# Mutating a minibinder against a phage integrase SAM-like domain

The target is the phage integrase SAM-like domain-containing protein of Flavobacterium saccharophilum.

Target sequence: MPSILKIYFYLKSEKVNRKDESPVYARLWHEQNSITIATGQYISKERWDFTDKLRTALRIGKEKELRKSLDNFELEIKNIFYGSFFRGHDFSLTKLKNEFIGKKNKERNHCSIDSANQY

Starting binder: SKSLQEVIDEILDEAANQVPDDEFEQFMDALQKVQKSGSIEDKKKLVKKFIAEFEKEAAANGSPSYKILVALLARLLAVLEEIEKEEKEKNQ

In silico complex, binder last:
């Protein structure tokens, strides 16, 4: 039976870009192992703290979109996790991370015409 | 009784909901080191070390969140001591 995958989003506020924003990271935790994945999303520490990690009622459209992006990140990770587990493949968090990153690189390199059927 | 992994999962969730992200990251890093260490004795030594480190931080800045982390680590230490006691009884 599959064990639980935990995903914790957190801000690395020591890393600041030119817009005074910091990267949001995901820490994936499964059994005795954890791994960190950059989400590619950025937000200021002030807004991250004020919105309680984008979990309050959000009033700013950009922050609503950012919350959706984190929700989609979590869904994609869990789909890979449960898909690999049920197929009986050797599992590791490193393999999961590599598969996720590989899918994102292919999506970025290809035209988004396929995403136009996103119903 | 709860397994070590179950206790670790519980205290991670509690910390995630109660402390700022920089403290939560420190806590996650500490717990991973505990999980990666081998013997129960090594795990206990690490937990005691991290308790002392977080107690120092709590005293230095008066932050209630570091006190929360200390309390969570104390729960983990108690479970490790229980596991160690049970193992010694079975081996003797």
């Amino acid at each position: 039976m599959p064990s639980i995958l935990k995903i914790y989003f957190y801000l690395k506020s020591e890393k600041v870009n030119r817009k005074d924003e910091s990267p949001v990271y995901a820490r994936l935790w499964h059994e005795q192992n954890s791994i960190t994945i950059a989400t590619g999303q950025y937000i200021s520490k002030e807004r991250w703290d004020f919105t309680d990690k984008l979990r309050t009622a959000l009033r700013i459209g950009k922050e609503k979109e950012l919350r959706k992006s984190l929700d989609n990140f979590e869904l994609e990770i869990k789909n890979i996790f449960y898909g690999s587990f049920f197929r009986g493949h050797d599992f590791s968090l490193t393999k999961l991370k590599n598969e996720f990153i590989g899918k994102k690189n292919k999506e970025r390199n290809h035209c988004s015409i396929d995403s136009a059927n996103q119903y | 009784s709860k397994s070590l992994q179950e206790v670790i999962d519980e205290i991670l969730d509690e910390a995630a909901n109660q402390v700022p992200d920089d403290e939560f990251e420190q806590f996650m890093d500490a717990l991973q080191k505990v999980q990666k260490s081998g013997s129960i004795e090594d795990k206990k030594k690490l937990v005691k070390k991290f308790i002392a480190e977080f107690e120092k931080e709590a005293a230095a800045n008066g932050s209630p969140s570091y006190k929360i982390l200390v309390a969570l680590l104390a729960r983990l230490l108690a479970v490790l001591e229980e596991i160690e006691k049970e193992e010694k009884e079975k081996n003797q």

All structures and effects here are computed, by comparing predicted interfaces, rather than measured.

## Q32F

Problem. The reference, meaning the best design so far, is initially the starting binder. Its Q32, in helix 2, hydrogen-bonds to target R27 and S34. How would Q32F change the interaction?

Solution. It is predicted to weaken it. F32 rests against target N33 and S34, but its ring cannot replace the hydrogen bonds, which probably explains the loss. Binder E25 also loses its bond to target Y10.

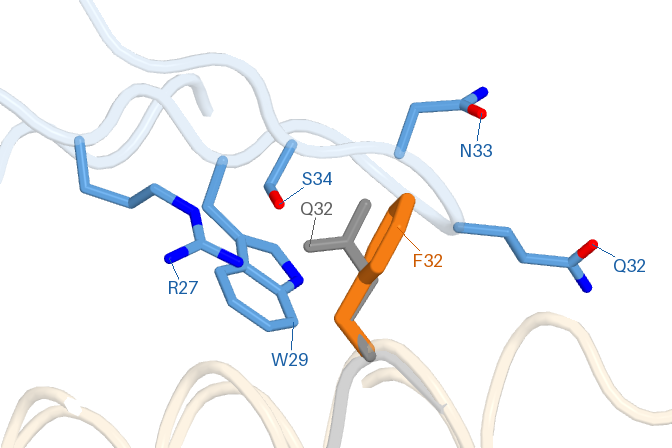
Q32F near target R27, W29 and S34, with the old side chain gray, the new one orange and target residues blue. In every panel, a dashed line is a polar contact in that particular model; a bond that most other predictions lack is treated as absent in the text.

## K36Q

Problem. Binder K36, in helix 2, hydrogen-bonds to target N33. How should the K36Q candidate rank against the reference?

Solution. Above it in predicted binding, so it becomes the reference. Q36 only grazes target Q32 and N33, so contacts do not explain the gain. Removing a positive charge near a lysine-rich target may help.

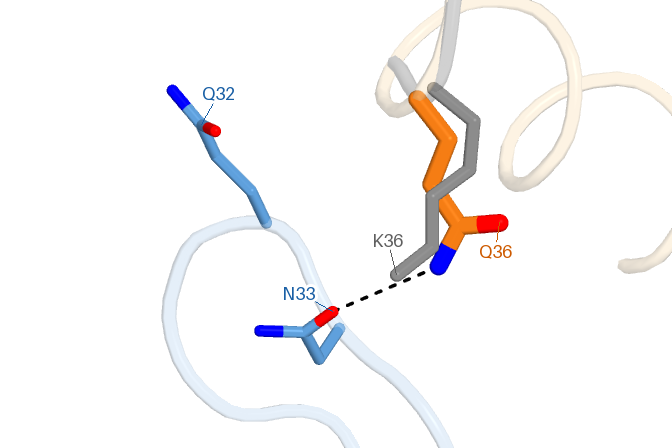
K36Q with target Q32 and N33.

## A16H

Problem. Binder A16, in helix 1, touches target Y8 and hydrogen-bonds through its backbone to target K53. Is A16H worth synthesizing for tighter binding?

Solution. Probably not; predicted binding looks unchanged, and the reference stays. H16 keeps those contacts, leans on K53, and adds hydrogen bonds to K53 and the backbone of target F9. Burying a polar ring may cost what these bonds earn.

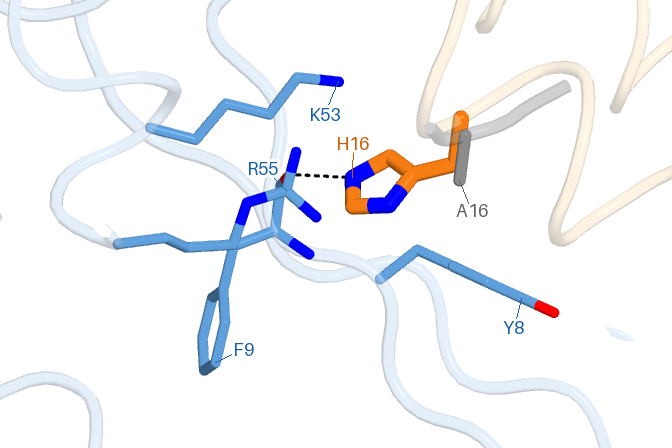
A16H with target Y8, F9, K53 and R55.

## L31G

Problem. Binder L31, in helix 2, lightly touches target W29. Does L31G improve complementarity?

Solution. No, predicted binding worsens. G31 still grazes W29, so the contacts say little. Glycine probably destabilizes the helix and removes hydrophobic bulk that supports it.

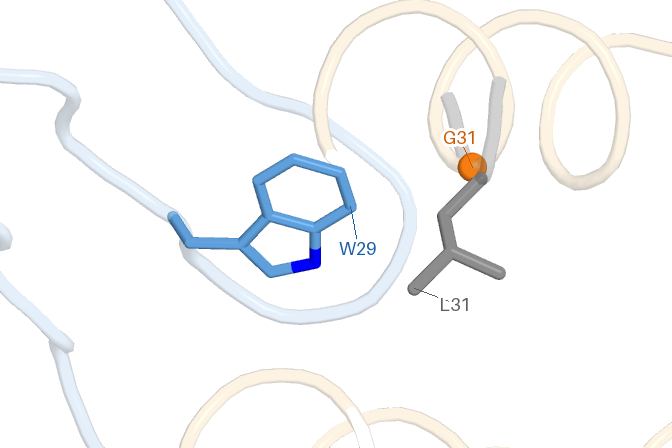
L31G with target W29.

## E57K

Problem. Binder E57, in helix 3, makes no lasting target contact. Is E57K worse at binding than the reference?

Solution. No, they are predicted to be comparable, and the reference stays. K57 also lies away from the target, probably too far for the charge reversal to matter.

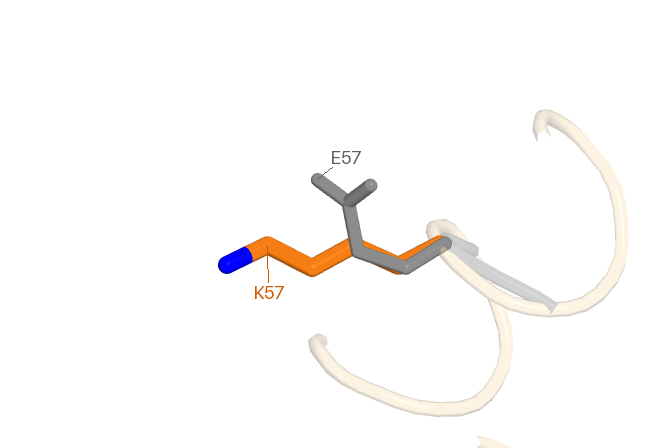
E57K, with no target residue close enough to draw.

## D13W

Problem. Binder D13, in helix 1, forms a salt bridge with target K6 and a hydrogen bond with target Y8. True or false: D13W would favor binding.

Solution. False; it is predicted to disfavor binding. W13 merely brushes Y8, and binder Q5 stops resting against target E31. The bulky, neutral ring apparently offers little in exchange for the carboxylate's polar pairings.

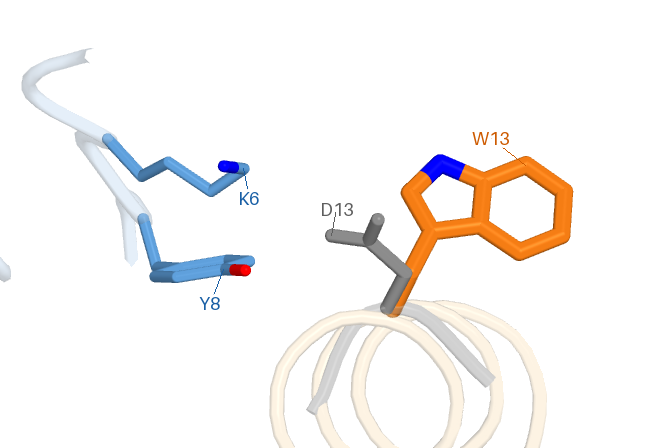
D13W with target K6 and Y8.

## A16H+Q32H+A60E

Problem. Binder A16 contacts target Y8 and K53, while binder Q32 hydrogen-bonds to target R27 and S34. Binder A60, in helix 3, has no stable target contact. How would A16H+Q32H+A60E change the interaction?

Solution. It is predicted to strengthen it, and all three mutations enter the reference. H16 lies against Y8 and K53 and bonds to the backbone of target F9. H32 keeps a hydrogen bond to S34, as phenylalanine could not, and E60 stays off the interface. Binder Q36 gains a bond to the backbone of target Q32. A16H alone was neutral, so the gain probably involves the other mutations, but none can be credited individually.

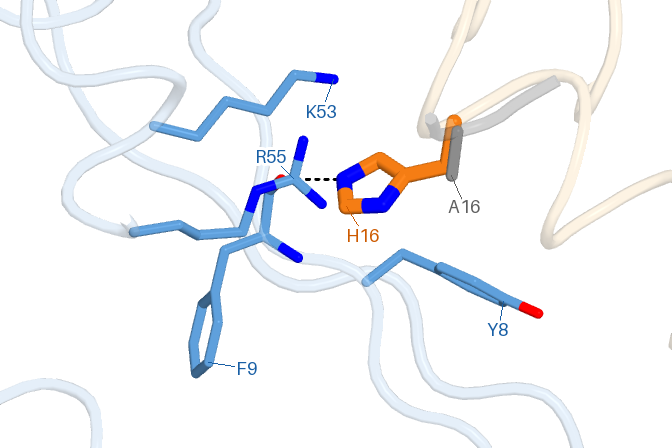
A16H with target Y8, F9, K53 and R55.

## N17Y+D21W+L31I

Problem. Binder N17, in helix 1, hydrogen-bonds to target R55, and binder L31 touches target W29. Binder D21, in helix 2, sits against target Y10, hydrogen-bonds to W48 and the L11 backbone, and forms a salt bridge with K53. Where should N17Y+D21W+L31I rank?

Solution. Far below the reference in predicted binding. The candidate has no reliable placement, so its contacts cannot be read. Tryptophan could hardly reproduce D21's polar network, though the other mutations may share the blame.

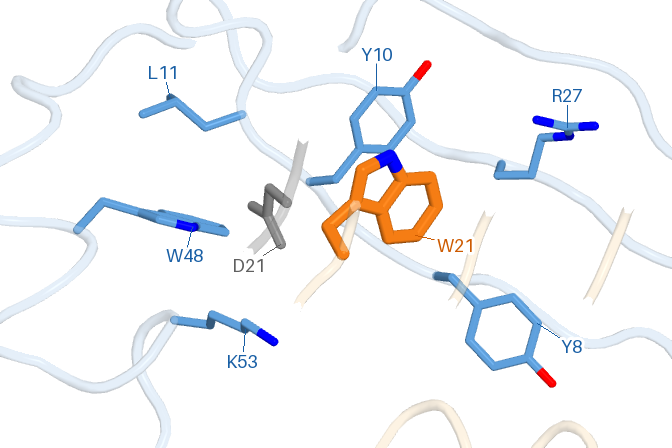
D21W with target Y10, L11, W48 and K53.

## D13S+D21E+F24Y

Problem. Binder D13 pairs with target K6 and Y8, and binder D21 with target Y10, L11, W48 and K53. Binder F24, in helix 2, lies against target Y8. Is D13S+D21E+F24Y worth synthesizing?

Solution. No, it is predicted to bind far worse, and its position on the target is uncertain. Serine removes a charge, glutamate extends a carboxylate's reach, and tyrosine adds a hydroxyl. Any of these could upset the fit around Y8 and Y10.

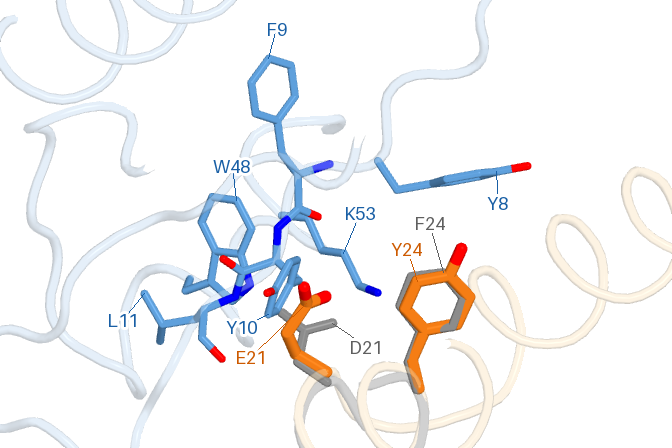
D21E and F24Y, laid onto the earlier design's pose, with target Y8, Y10, W48 and K53.

## D21E+E25Q+D29T

Problem. In binder helix 2, D21 holds its network around target K53, and D29 forms a salt bridge with target R27. Binder E25 touches target Y10 and pairs with K12, close to the like-charged E14. Does D21E+E25Q+D29T improve complementarity?

Solution. No, predicted binding worsens sharply, and no trustworthy complex emerges. Neutralizing two acids that face basic residues is a plausible cause. D21E appears in both this candidate and the last, but is not tested alone.

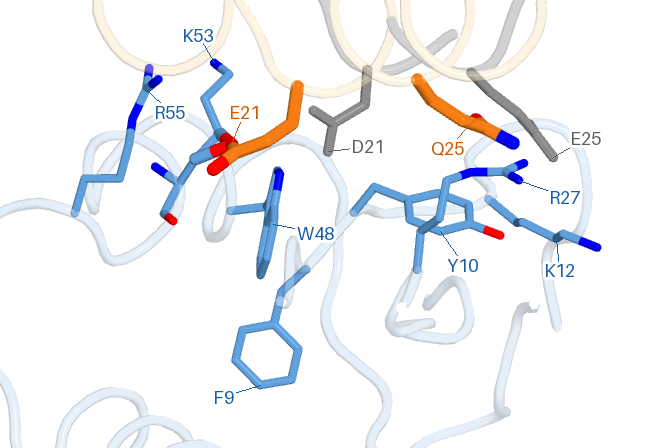
D21E and E25Q with target Y10, K12, W48 and K53.

## Q5R+V19W+Q35I

Problem. Binder Q5, in helix 1, rests against target E31 and bonds to its backbone, while loop residue V19 grazes target K53. Binder Q35, in helix 2, touches target W29 and Q32 and hydrogen-bonds to W29 and the E31 backbone. Is Q5R+V19W+Q35I worse than the reference?

Solution. Yes, far worse in predicted binding. R5 only brushes target M1, W19 finds no lasting partner, and I35 touches W29 and Q32 without hydrogen bonds. Binder D22 also approaches target E14, a like charge. Losing hold of E31 may matter, but the effects cannot be separated.

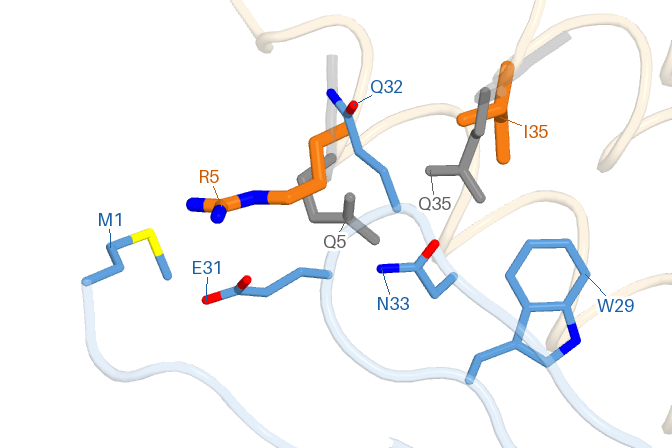
Q35I and Q5R with target M1, W29, E31 and Q32.

## E25V

Problem. Binder E25 touches target Y10 and forms a salt bridge with K12, near E14. True or false: E25V would favor binding.

Solution. False; it is predicted to disfavor binding strongly. V25 still touches Y10, and binder D21 now leans on target K53, but the K12 bridge is gone. That pairing apparently outweighs any repulsion from E14. Valine also suits helices poorly.

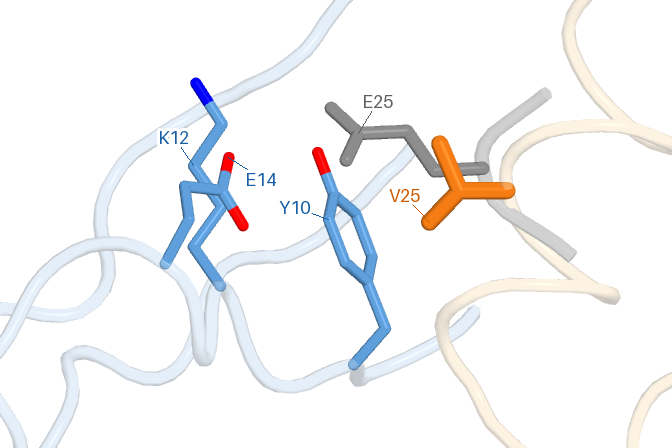
E25V with target Y10, K12 and E14.

## I8F

Problem. Binder I8, in helix 1, just reaches target W29. How would I8F change the interaction?

Solution. It likely would not change predicted binding, and the reference stays. F8 makes no persistent target contact, while binder L31 loses its packing against W29 and binder Q35 its hydrogen bond there. These contacts may be individually dispensable.

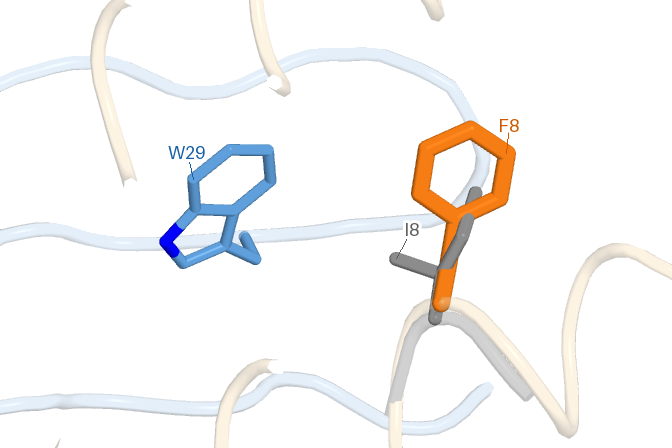
I8F with target W29.

## E25D

Problem. Binder E25 remains against target Y10, paired with K12 and close to E14. Where should E25D rank?

Solution. Level with the reference in predicted binding, so E25 stays. D25 preserves all these relationships. Binder D13 gains packing against target Y8 and binder D21 against target L11, while binder Q35 loses its bond to target W29. Together with E25V, this suggests that charge matters more than length here.

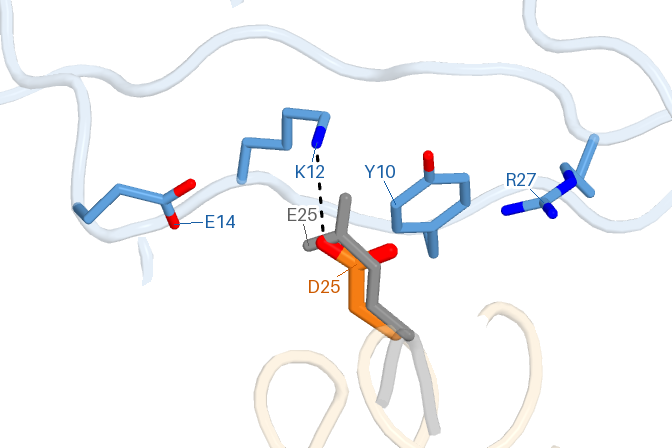
E25D with target Y10, K12, E14 and R27.

## Q35M

Problem. Binder Q35 touches target W29 and Q32 and hydrogen-bonds to W29 and the E31 backbone. Is Q35M worth synthesizing?

Solution. Yes, likely; predicted binding improves, and this becomes the reference. M35 lies against target Q32 without those bonds. Binder I8 settles against W29, while binder M28 loses that contact. Flexible, helix-friendly methionine may allow a better fit, though the contacts do not clearly explain the gain. The lost Q35 bonds therefore seem unlikely to account for the earlier Q5R+V19W+Q35I result by themselves.

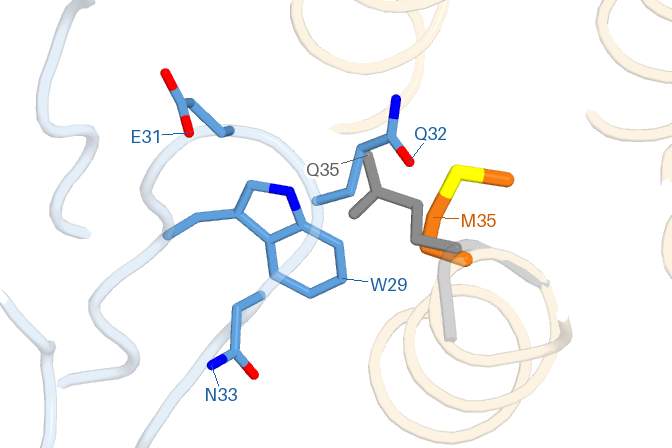
Q35M with target W29, E31, Q32 and N33.

## Q5D+N17R+M28N

Problem. Binder Q5 bonds to the backbone of target E31, and binder N17 to target R55. Binder M28, in helix 2, lies against target Y10 and R27. Does Q5D+N17R+M28N improve complementarity?

Solution. No, predicted binding is far worse, with no dependable binding mode. D5 could repel E31, R17 could repel R55, and N28 replaces a hydrophobic side chain with a short polar one. Which matters most is unresolved.

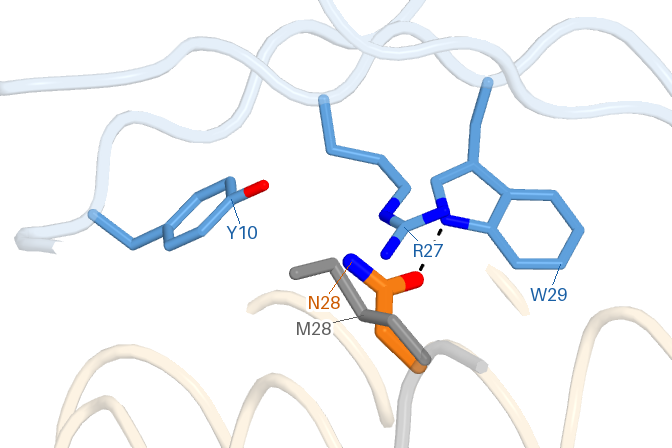
M28N with target Y10, R27 and W29.

## F24R

Problem. Binder F24 rests against target Y8. Is F24R worse at binding than the reference?

Solution. Yes, it is predicted to be far worse. R24 gives up Y8 and brings a positive charge near target K53, while binder H16 loses its contacts with K53 and the F9 backbone. Binder D9 now touches target K6, and binder D22 bonds to target S13 but nears E14. Lost aromatic packing and charge repulsion probably both contribute.

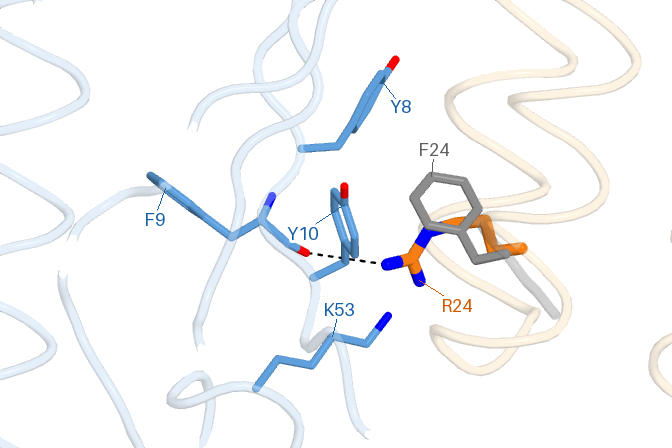
F24R with target Y8, F9, Y10 and K53.

## What the predictions favor

The best design carries A16H+Q32H+Q35M+K36Q+A60E and is predicted to bind far better than the starting binder, with a confidently modelled interface.

Final binder: SKSLQEVIDEILDEAHNQVPDDEFEQFMDALHKVMQSGSIEDKKKLVKKFIAEFEKEAAENGSPSYKILVALLARLLAVLEEIEKEEKEKNQ

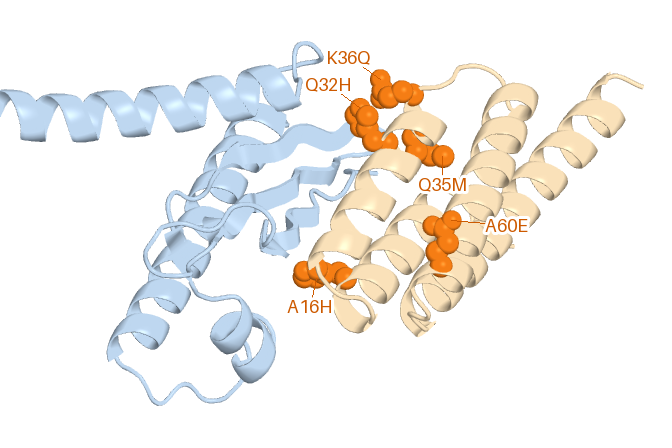
The final complex, with the target pale blue, the binder pale orange and side chains that differ from the start as orange spheres.

The predictions favor a binder whose first two helices cover the target's aromatic strand residues Y8, Y10 and W29. Hydrophobic binder residues I8, L12, F24, M28 and L31 supply this packing, with direct support for keeping F24 and L31.

They also favor acids opposite the target's basic residues: D13 for K6, and glutamate or aspartate at 25 for K12. Binder D21 pairs with target K53 and binder D29 with target R27, although these acids are only changed alongside other mutations. The same caveat applies to the hydrogen bonds from binder Q5 to target E31 and binder N17 to target R55.

Near target residues 32 to 34, the preferred binder has a hydrogen-bonding side chain at 32, methionine at 35 and glutamine at 36. Histidine fits at 16 but brings no predicted gain alone. The changes to avoid are hydrophobic replacements for the polar residues at 13, 25 and 32, glycine at 31, and a positive charge at 24 beside target K53.